Design review of a minibinder against a Favolaschia claudopus protein

The starting design was a 65-residue minibinder with three helices, modelled against the Bacteriophage T5 Orf172 DNA-binding domain-containing protein of Favolaschia claudopus, possibly a single domain of it. Nothing was tested at the bench: the structures and all effects on binding are computed predictions.

Target: MSPQCAARLLARVARQLPRHQSTRYSTTYTLGRVYNALAARPSRSDRPGLVYWLRMQHRSGLVEWKAGRTDNMQRRLRQWRRQCPGCRITVVDKVRTRYAKKLERCLHLCLKTSDAWKVPSACEACRVLHREKFEVGRFGGITKALNVTRLLRDIVDM

Starting design: MDEFFLFLAILLAHAVKEKGKRNGISKKEVKKKLKKAIKSFKKTFGDDFGDFLENVLDDLEEDDQ

Folding the sequences together gives this model.
């Protein structure tokens, strides 16, 4: 299906929903981007790997969630712990996929579309500007984020 | 927020159908994967959500005919 077909599909459904015209328009436009990423062929450089979720608990009590990709979870976790030594970092899920770049991209687009994307800010522990931080409460909680990740994997791996 | 997940679910179901066609996956296997996705949405977001999704997908399939 072309990007235009995806947009028409979402517009048909949006007409059946309660009024929030500006929100509805923004949602259908940005979800079209998620569909395009799912429909696109994987990059030639895409490889099997893991898409993971981290819980990062700072000394202040702040909890932040990260989603990324790796071909080696232990190596990636060592990199994170070296980057932010003052955080307690837990791997809450790791999802194997045939196309790690594609799955990560699709997941990030879903989170961005749902306003679960945090503006980059200096890390409390290391003071480095971290990208790919997520407010999973805006996505309906971590359980929904984990379930959506696995749904996306099932489609990406088709 | 329910609106977002509804649109996402419809989009994912449509992607299953289109990837099945593009990749030569049998209609039987596509139907199985679609049922799995709908079942997962019901478990995640509730039965009423899943039932509404099934109705929307049926309407879209008829329009494609």
């Amino acid at each position: 299906m072309s990007p235009q077909c995806a947009a028409r599909l979402l517009a048909r459904v949006a007409r059946q929903l309660p009024r929030h015209q500006s929100t509805r328009y923004s949602t259908t436009y940005t979800l079209g981007r998620v569909y395009n990423a799912l429909a696109a062929r994987p990059s030639r450089s895409d490889r099997p790997g893991l898409v993971y979720w981290l819980r990062m608990q700072h000394r202040s009590g702040l909890v932040e969630w990260k989603a990324g990709r790796t071909d080696n979870m232990q190596r990636r976790l060592r990199q994170w712990r070296r980057q932010c030594p003052g955080c307690r970092i837990t791997v809450v899920d790791k999802v194997r996929t045939r196309y790690a770049k594609k799955l990560e991209r699709c997941l990030h687009l879903c989170l961005k579309t749902s306003d679960a994307w945090k503006v980059p800010s200096a890390c409390e522990a290391c003071r480095v500007l971290h990208r790919e931080k997520f407010e999973v409460g805006r996505f309906g909680g971590i359980t929904k984020a984990l379930n959506v990740t696995r749904l996306l994997r099932d489609i990406v791996d088709m | 927020m329910d609106e977002f997940f509804l649109f996402l679910a419809i989009l994912l179901a449509h992607a299953v159908k289109e990837k099945g066609k593009r990749n030569g996956i049998s209609k039987k296997e596509v139907k199985k994967k679609l049922k799995k996705a709908i079942k997962s949405f019901k478990k995640t977001f509730g039965d009423d959500f899943g039932d509404f999704l099934e109705n929307v997908l049926d309407d879209l399939e008829e329009d494609d005919q």

Helix 1 made most of the contacts, laying F4, F7, L8, L11, L12 and V16 along a largely nonpolar, helical target surface. Helix 2 met the target from K144 to M158, and helix 3 touched target L9 and R12. Each variant was made from the best design so far, called the parent, and compared with it.

1. F45Y, in helix 2, gave a poorer predicted binder. F45 had packed against target K144, whereas the tyrosine variant could not be placed with confidence. The added hydroxyl may have been unwelcome beside the lysine's hydrocarbon stem, and the starting design remained the parent.

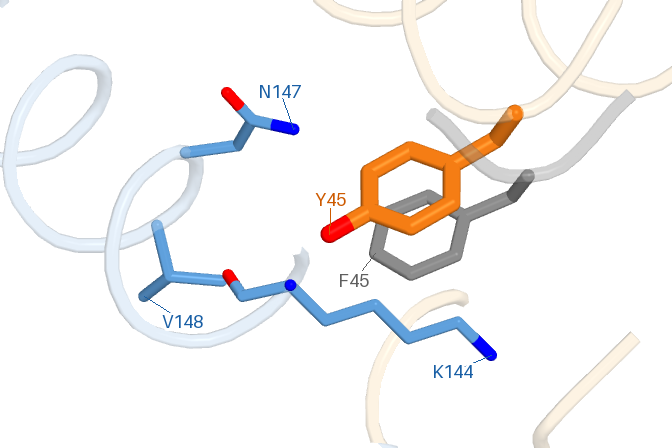
F45Y near target K144, N147 and V148, with the old side chain gray, the new one orange and target residues blue. In every panel, a dashed line is a polar contact in that particular model; some don't hold up in repeat predictions, and the text doesn't count them.

2. D63E, in helix 3, made a better predicted binder and was carried forward. Aspartate had both packed against target R12 and formed a salt bridge with it, and glutamate kept only the salt bridge. The contacts do not explain the gain, though glutamate's longer reach and greater preference for helices may have helped.

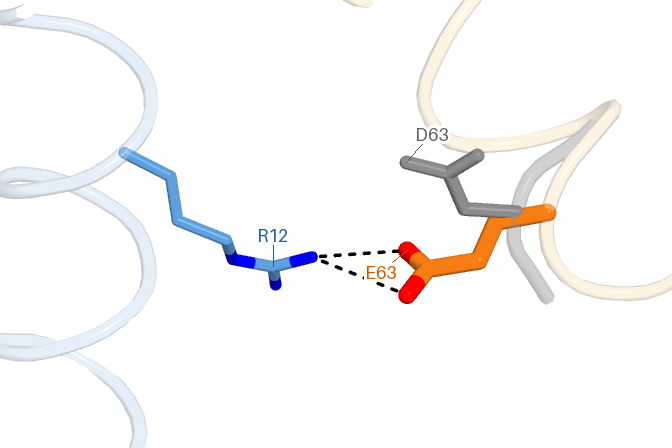
D63E beside target R12.

3. With L11D/F45W, in helices 1 and 2, the design became a far poorer predicted binder and was dropped. L11 had rested on target L10, L31 and Y35, and F45 on target K144; no reliable pose emerged afterwards. Burying a carboxylate among nonpolar side chains is usually costly, but the bulky tryptophan could also have been responsible.

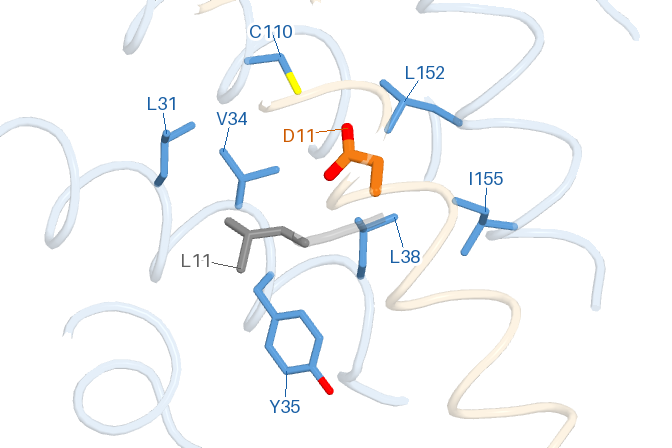
L11D near target L31, V34, Y35 and L38, with the variant laid onto the earlier design's pose.

4. F7N/L8E, both in helix 1, also yielded a far poorer predicted binder and was discarded. F7 had spread across target L10, V13, A14, T23, T28 and L31, while L8 lay against target C110. The variant's placement was uncertain. An amide and an acid probably could not replace this nonpolar packing, though their separate effects are unknown.

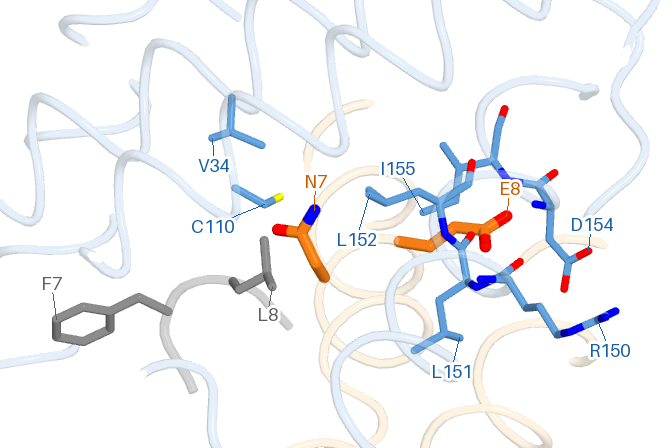
F7N/L8E with target V34, C110, L151, L152 and I155, the variant superimposed on the earlier design's pose.

5. F4H, near the start of helix 1, was a far poorer predicted binder than its parent and was set aside. The phenyl ring had touched target L31, T113, S114 and F139, and with histidine there was no dependable pose. In this parent, the smaller, more polar ring may have given up packing that the rest of the interface could not spare.

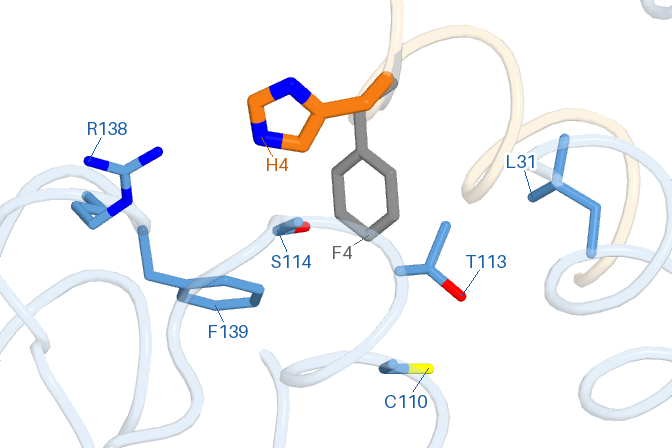
F4H among target L31, T113, S114 and F139.

6. F4D likewise produced a far poorer predicted binder, leaving the parent unchanged. It removed the ring that lay against target L31, T113, S114 and F139, and the model could not settle on a pose. A short, charged side chain was presumably ill suited to covering the leucine and phenylalanine.

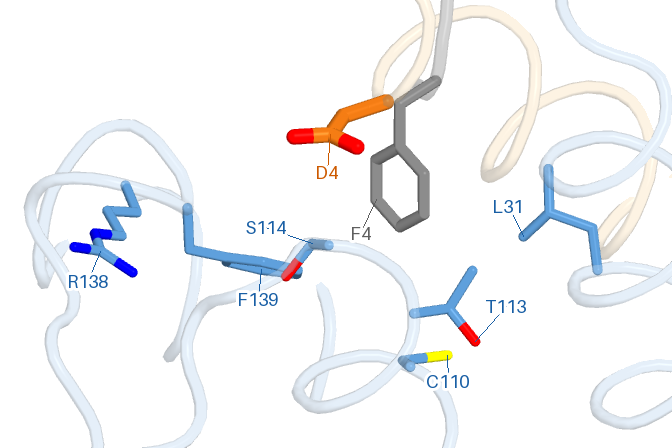
F4D near target L31, T113, S114 and F139, with the variant overlaid on the earlier design's pose.

7. T44N, in helix 2, left a far poorer predicted binder and was not kept. Threonine had packed against target K144 and N147 and hydrogen-bonded to the latter; the asparagine variant had no trustworthy placement. Asparagine can also form hydrogen bonds, so the loss suggests that threonine's methyl group or the exact position of its hydroxyl mattered.

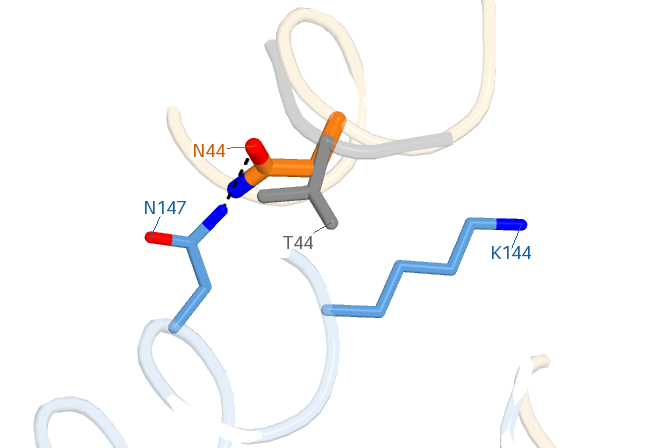
T44N beside target K144 and N147.

8. L12F/V16I, both in helix 1, gave a far better predicted binder, which became the parent. L12 had reached target L152 and I155, and F12 extended this to target L38, V148 and L151. I16 kept valine's contacts with target I155 and M158. Elsewhere, F7 lost touch with target T28, and K19 no longer sat near the like charge of target K102. Fuller occupation of a nonpolar pocket by the ring is a plausible explanation, but neither substitution was tried alone.

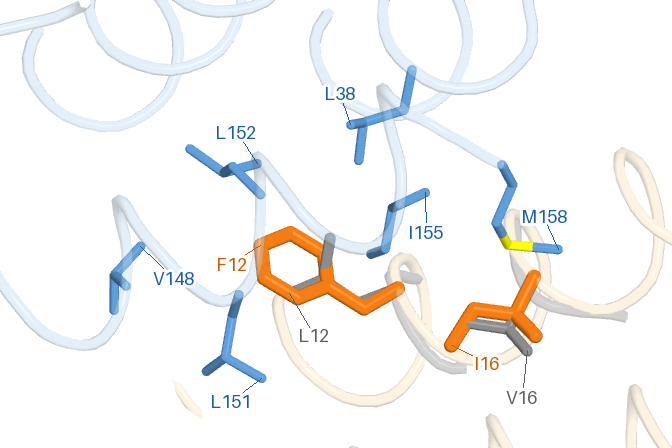
L12F/V16I against target L38, V148, L151, L152, I155 and M158.

9. F12Y turned this parent into a far poorer predicted binder and was rejected. Phenylalanine had been surrounded by target L38, V148, L151, L152 and I155, whereas tyrosine left the pose in doubt. The only difference was a hydroxyl, which this aliphatic pocket probably had neither room nor a hydrogen-bond partner for.

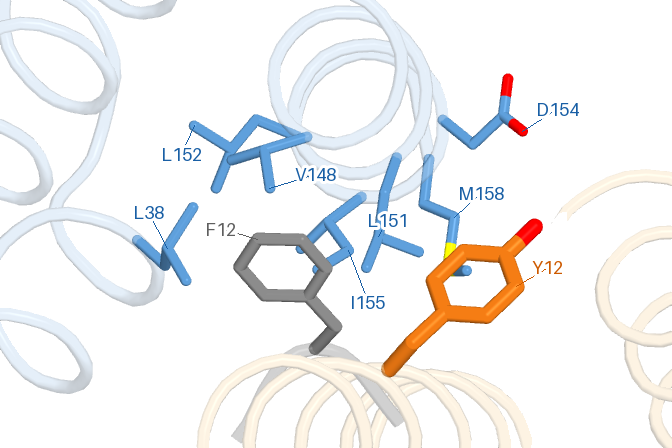
F12Y among target L38, V148, L151, L152 and I155.

10. The helix 1 pair F12R/E18R was a far poorer predicted binder too, so the parent stood. F12 had occupied the pocket around target L38 and L152, while E18 had only grazed target Y35. No convincing pose was found. A charge in the pocket seems the likelier cause, although the charge reversal at position 18 may have contributed.

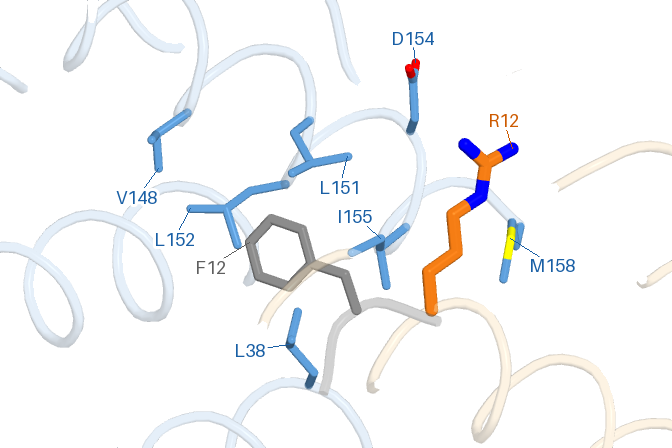
F12R near target L38, V148, L151, L152 and I155.

11. F4H/H14M, in helix 1, made a better predicted binder and was adopted. H4 gave up phenylalanine's contacts with target L31 and F139, stayed against target T113 and S114, and added a hydrogen bond to that serine. H14 had touched target L9, whereas M14 packed on target M1 and Y35. Binder I10 gained target L10, while L60 lost target V13 and D64 lost a salt bridge with target R12. F4H alone had fared badly in variant 5, so methionine's flexible, nonpolar side chain may have compensated. However, the parent had also acquired L12F/V16I since then, and the gain cannot be assigned to either substitution.

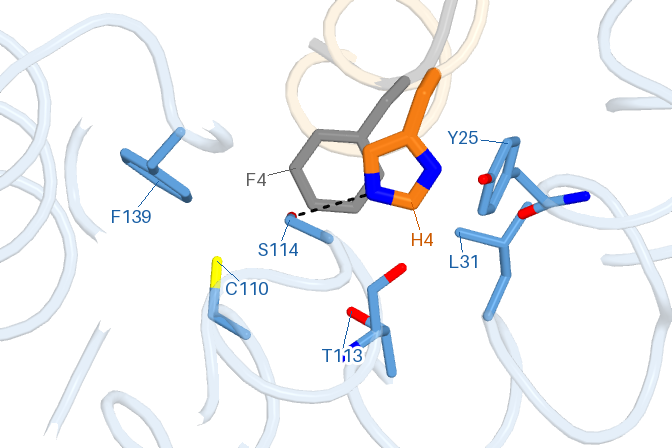
F4H near target L31, T113, S114 and F139.

12. R22L/F52L, in helices 1 and 3, was neither a better nor a poorer predicted binder to any clear degree, and was not retained. R22 had hydrogen-bonded to the backbone of target A39 and packed against the like-charged target R41; leucine merely brushed that alanine. F52 had touched target L17, but L52 found no lasting partner. Binder L60 regained target V13 and E63 hydrogen-bonded to target Q16, while H4, I10 and M14 lost target T113, L10 and M1, respectively. Relief of repulsion and the new contacts may have offset the losses.

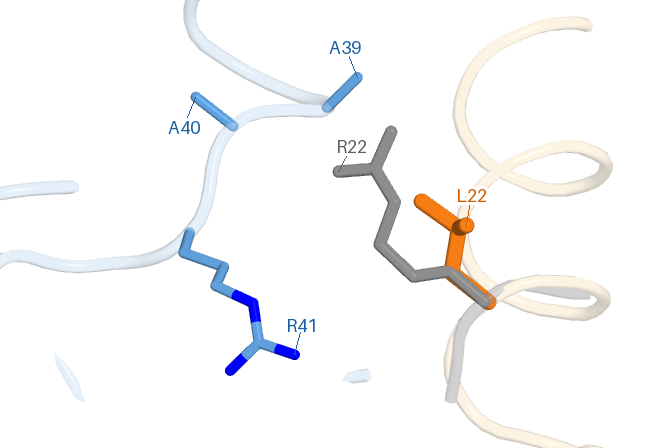
R22L beside target A39, A40 and R41.

13. L6F, in helix 1, resulted in a poorer predicted binder and was abandoned. Leucine had packed on target L17, in a loop, but phenylalanine made no consistent target contact, and binder I10 lost target L10. The larger, rigid ring apparently fitted this spot less well.

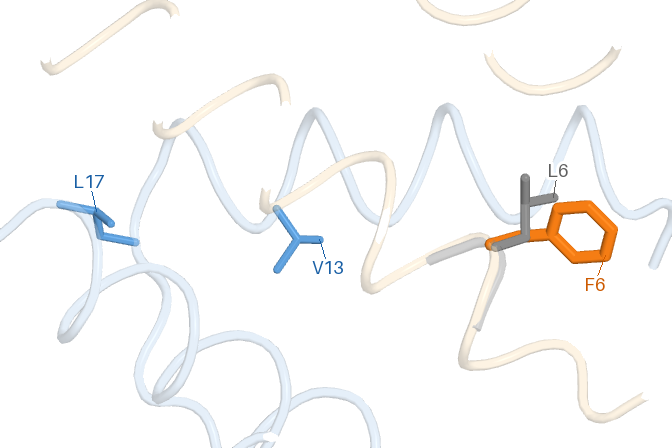
L6F near target V13 and L17.

14. F12W/A15L, both in helix 1, gave a far poorer predicted binder and went no further. Tryptophan kept target V148, L151, L152 and I155 but lost phenylalanine's contacts with target L38 and C110. Leucine added target A39 and I155 to alanine's contacts with target Y35 and L38. Binder M14 and I10 lost target Y35 and L10, respectively. K19 lost its hydrogen bond to the backbone of target V156 and again neared target K102, although D64 recovered its salt bridge to target R12. Enlarging neighbors on one helix face may have unseated the helix, and either substitution could have done so.

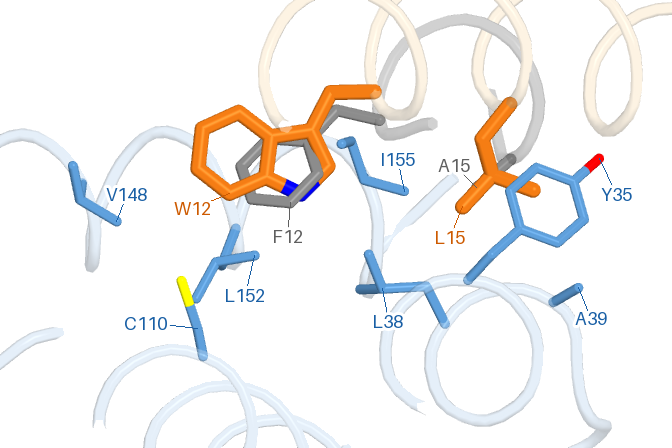
F12W/A15L against target Y35, L38, A39, C110, V148, L152 and I155.

15. E3K, at the start of helix 1, gave about as good a predicted binder as the parent, which was kept. Glutamate had packed on target L17 and hydrogen-bonded to the backbone of target S22. Lysine lost that bond but lay along target L17, Q21 and S22, while binder I10 lost target L10. This loop-facing position seemed to accept a long side chain of either charge.

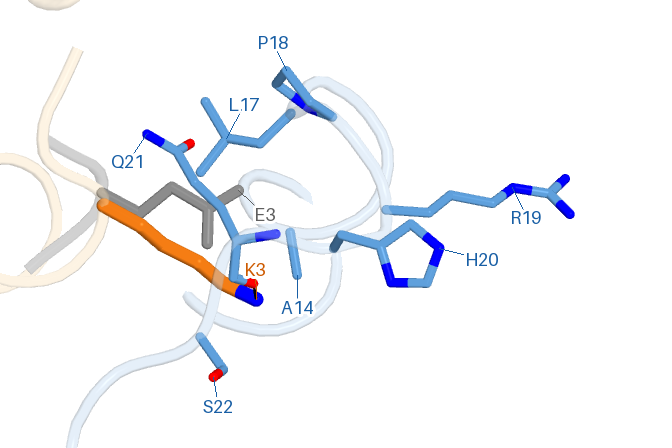
E3K beside target L17, Q21 and S22.

16. After N23Q/V56A, in helices 1 and 3, the design was an essentially equivalent predicted binder, and the parent stayed. Glutamine preserved asparagine's hydrogen bond to the backbone of target M158, as a similar amide might. V56 had packed on target V13, whereas alanine only skimmed target L9. Binder K19 gained target A39 and F45 gained target V148, while I10 lost target L10. These small exchanges may have cancelled out.

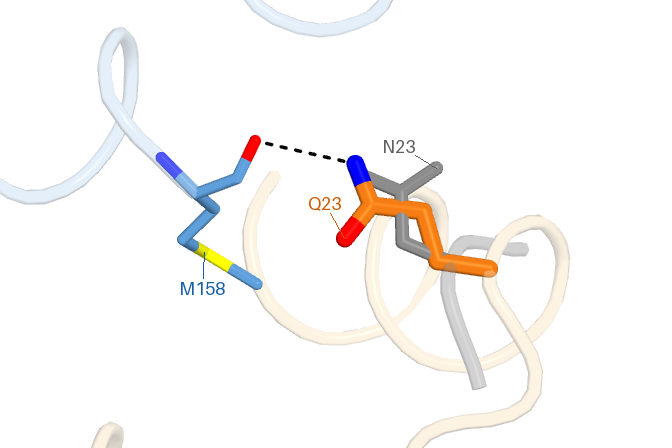
N23Q beside target M158.

The best design overall was variant 11, carrying F4H/L12F/H14M/V16I/D63E. It was a far better predicted binder than the starting design, and its interface was modelled with confidence.

Final design: MDEHFLFLAILFAMAIKEKGKRNGISKKEVKKKLKKAIKSFKKTFGDDFGDFLENVLDDLEEEDQ

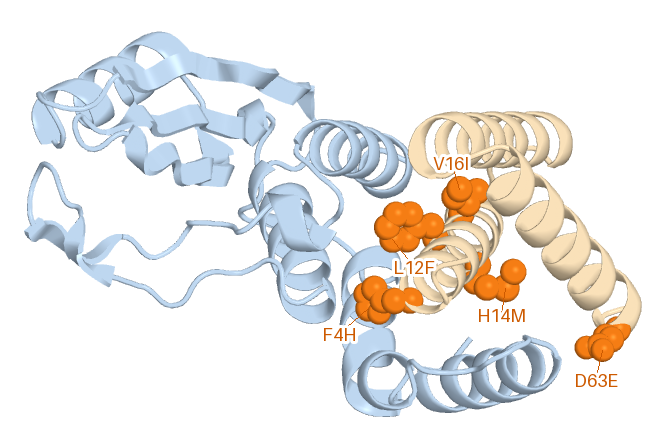
The whole final complex, with the target pale blue, the binder pale orange and side chains that differ from the start as orange spheres.

For this target, the predictions favor a mostly nonpolar face on helix 1. Position 12 did best as phenylalanine, set among target L38, V148, L151, L152 and I155 and accompanied by I16. F7, L8 and L11 covered the surface around target L10, L31, Y35 and C110, and leucine was preferred to phenylalanine at position 6. H4 worked alongside M14 in the later parent, but not alone in the earlier one. Beyond helix 1, the predictions favor T44 and F45 against target K144, with the threonine hydrogen-bonding to target N147, and glutamate at position 63 opposite target R12. Positions 3, 22, 23, 52 and 56 appeared more forgiving, though most were changed only in pairs.

The predictions argue against aspartate at position 4, asparagine at 44 and tyrosine at 12 or 45. On the less direct evidence of paired substitutions, they also discourage polar or charged side chains at 7, 8 and 11, arginine at 12, and added bulk at 12 and 15 together.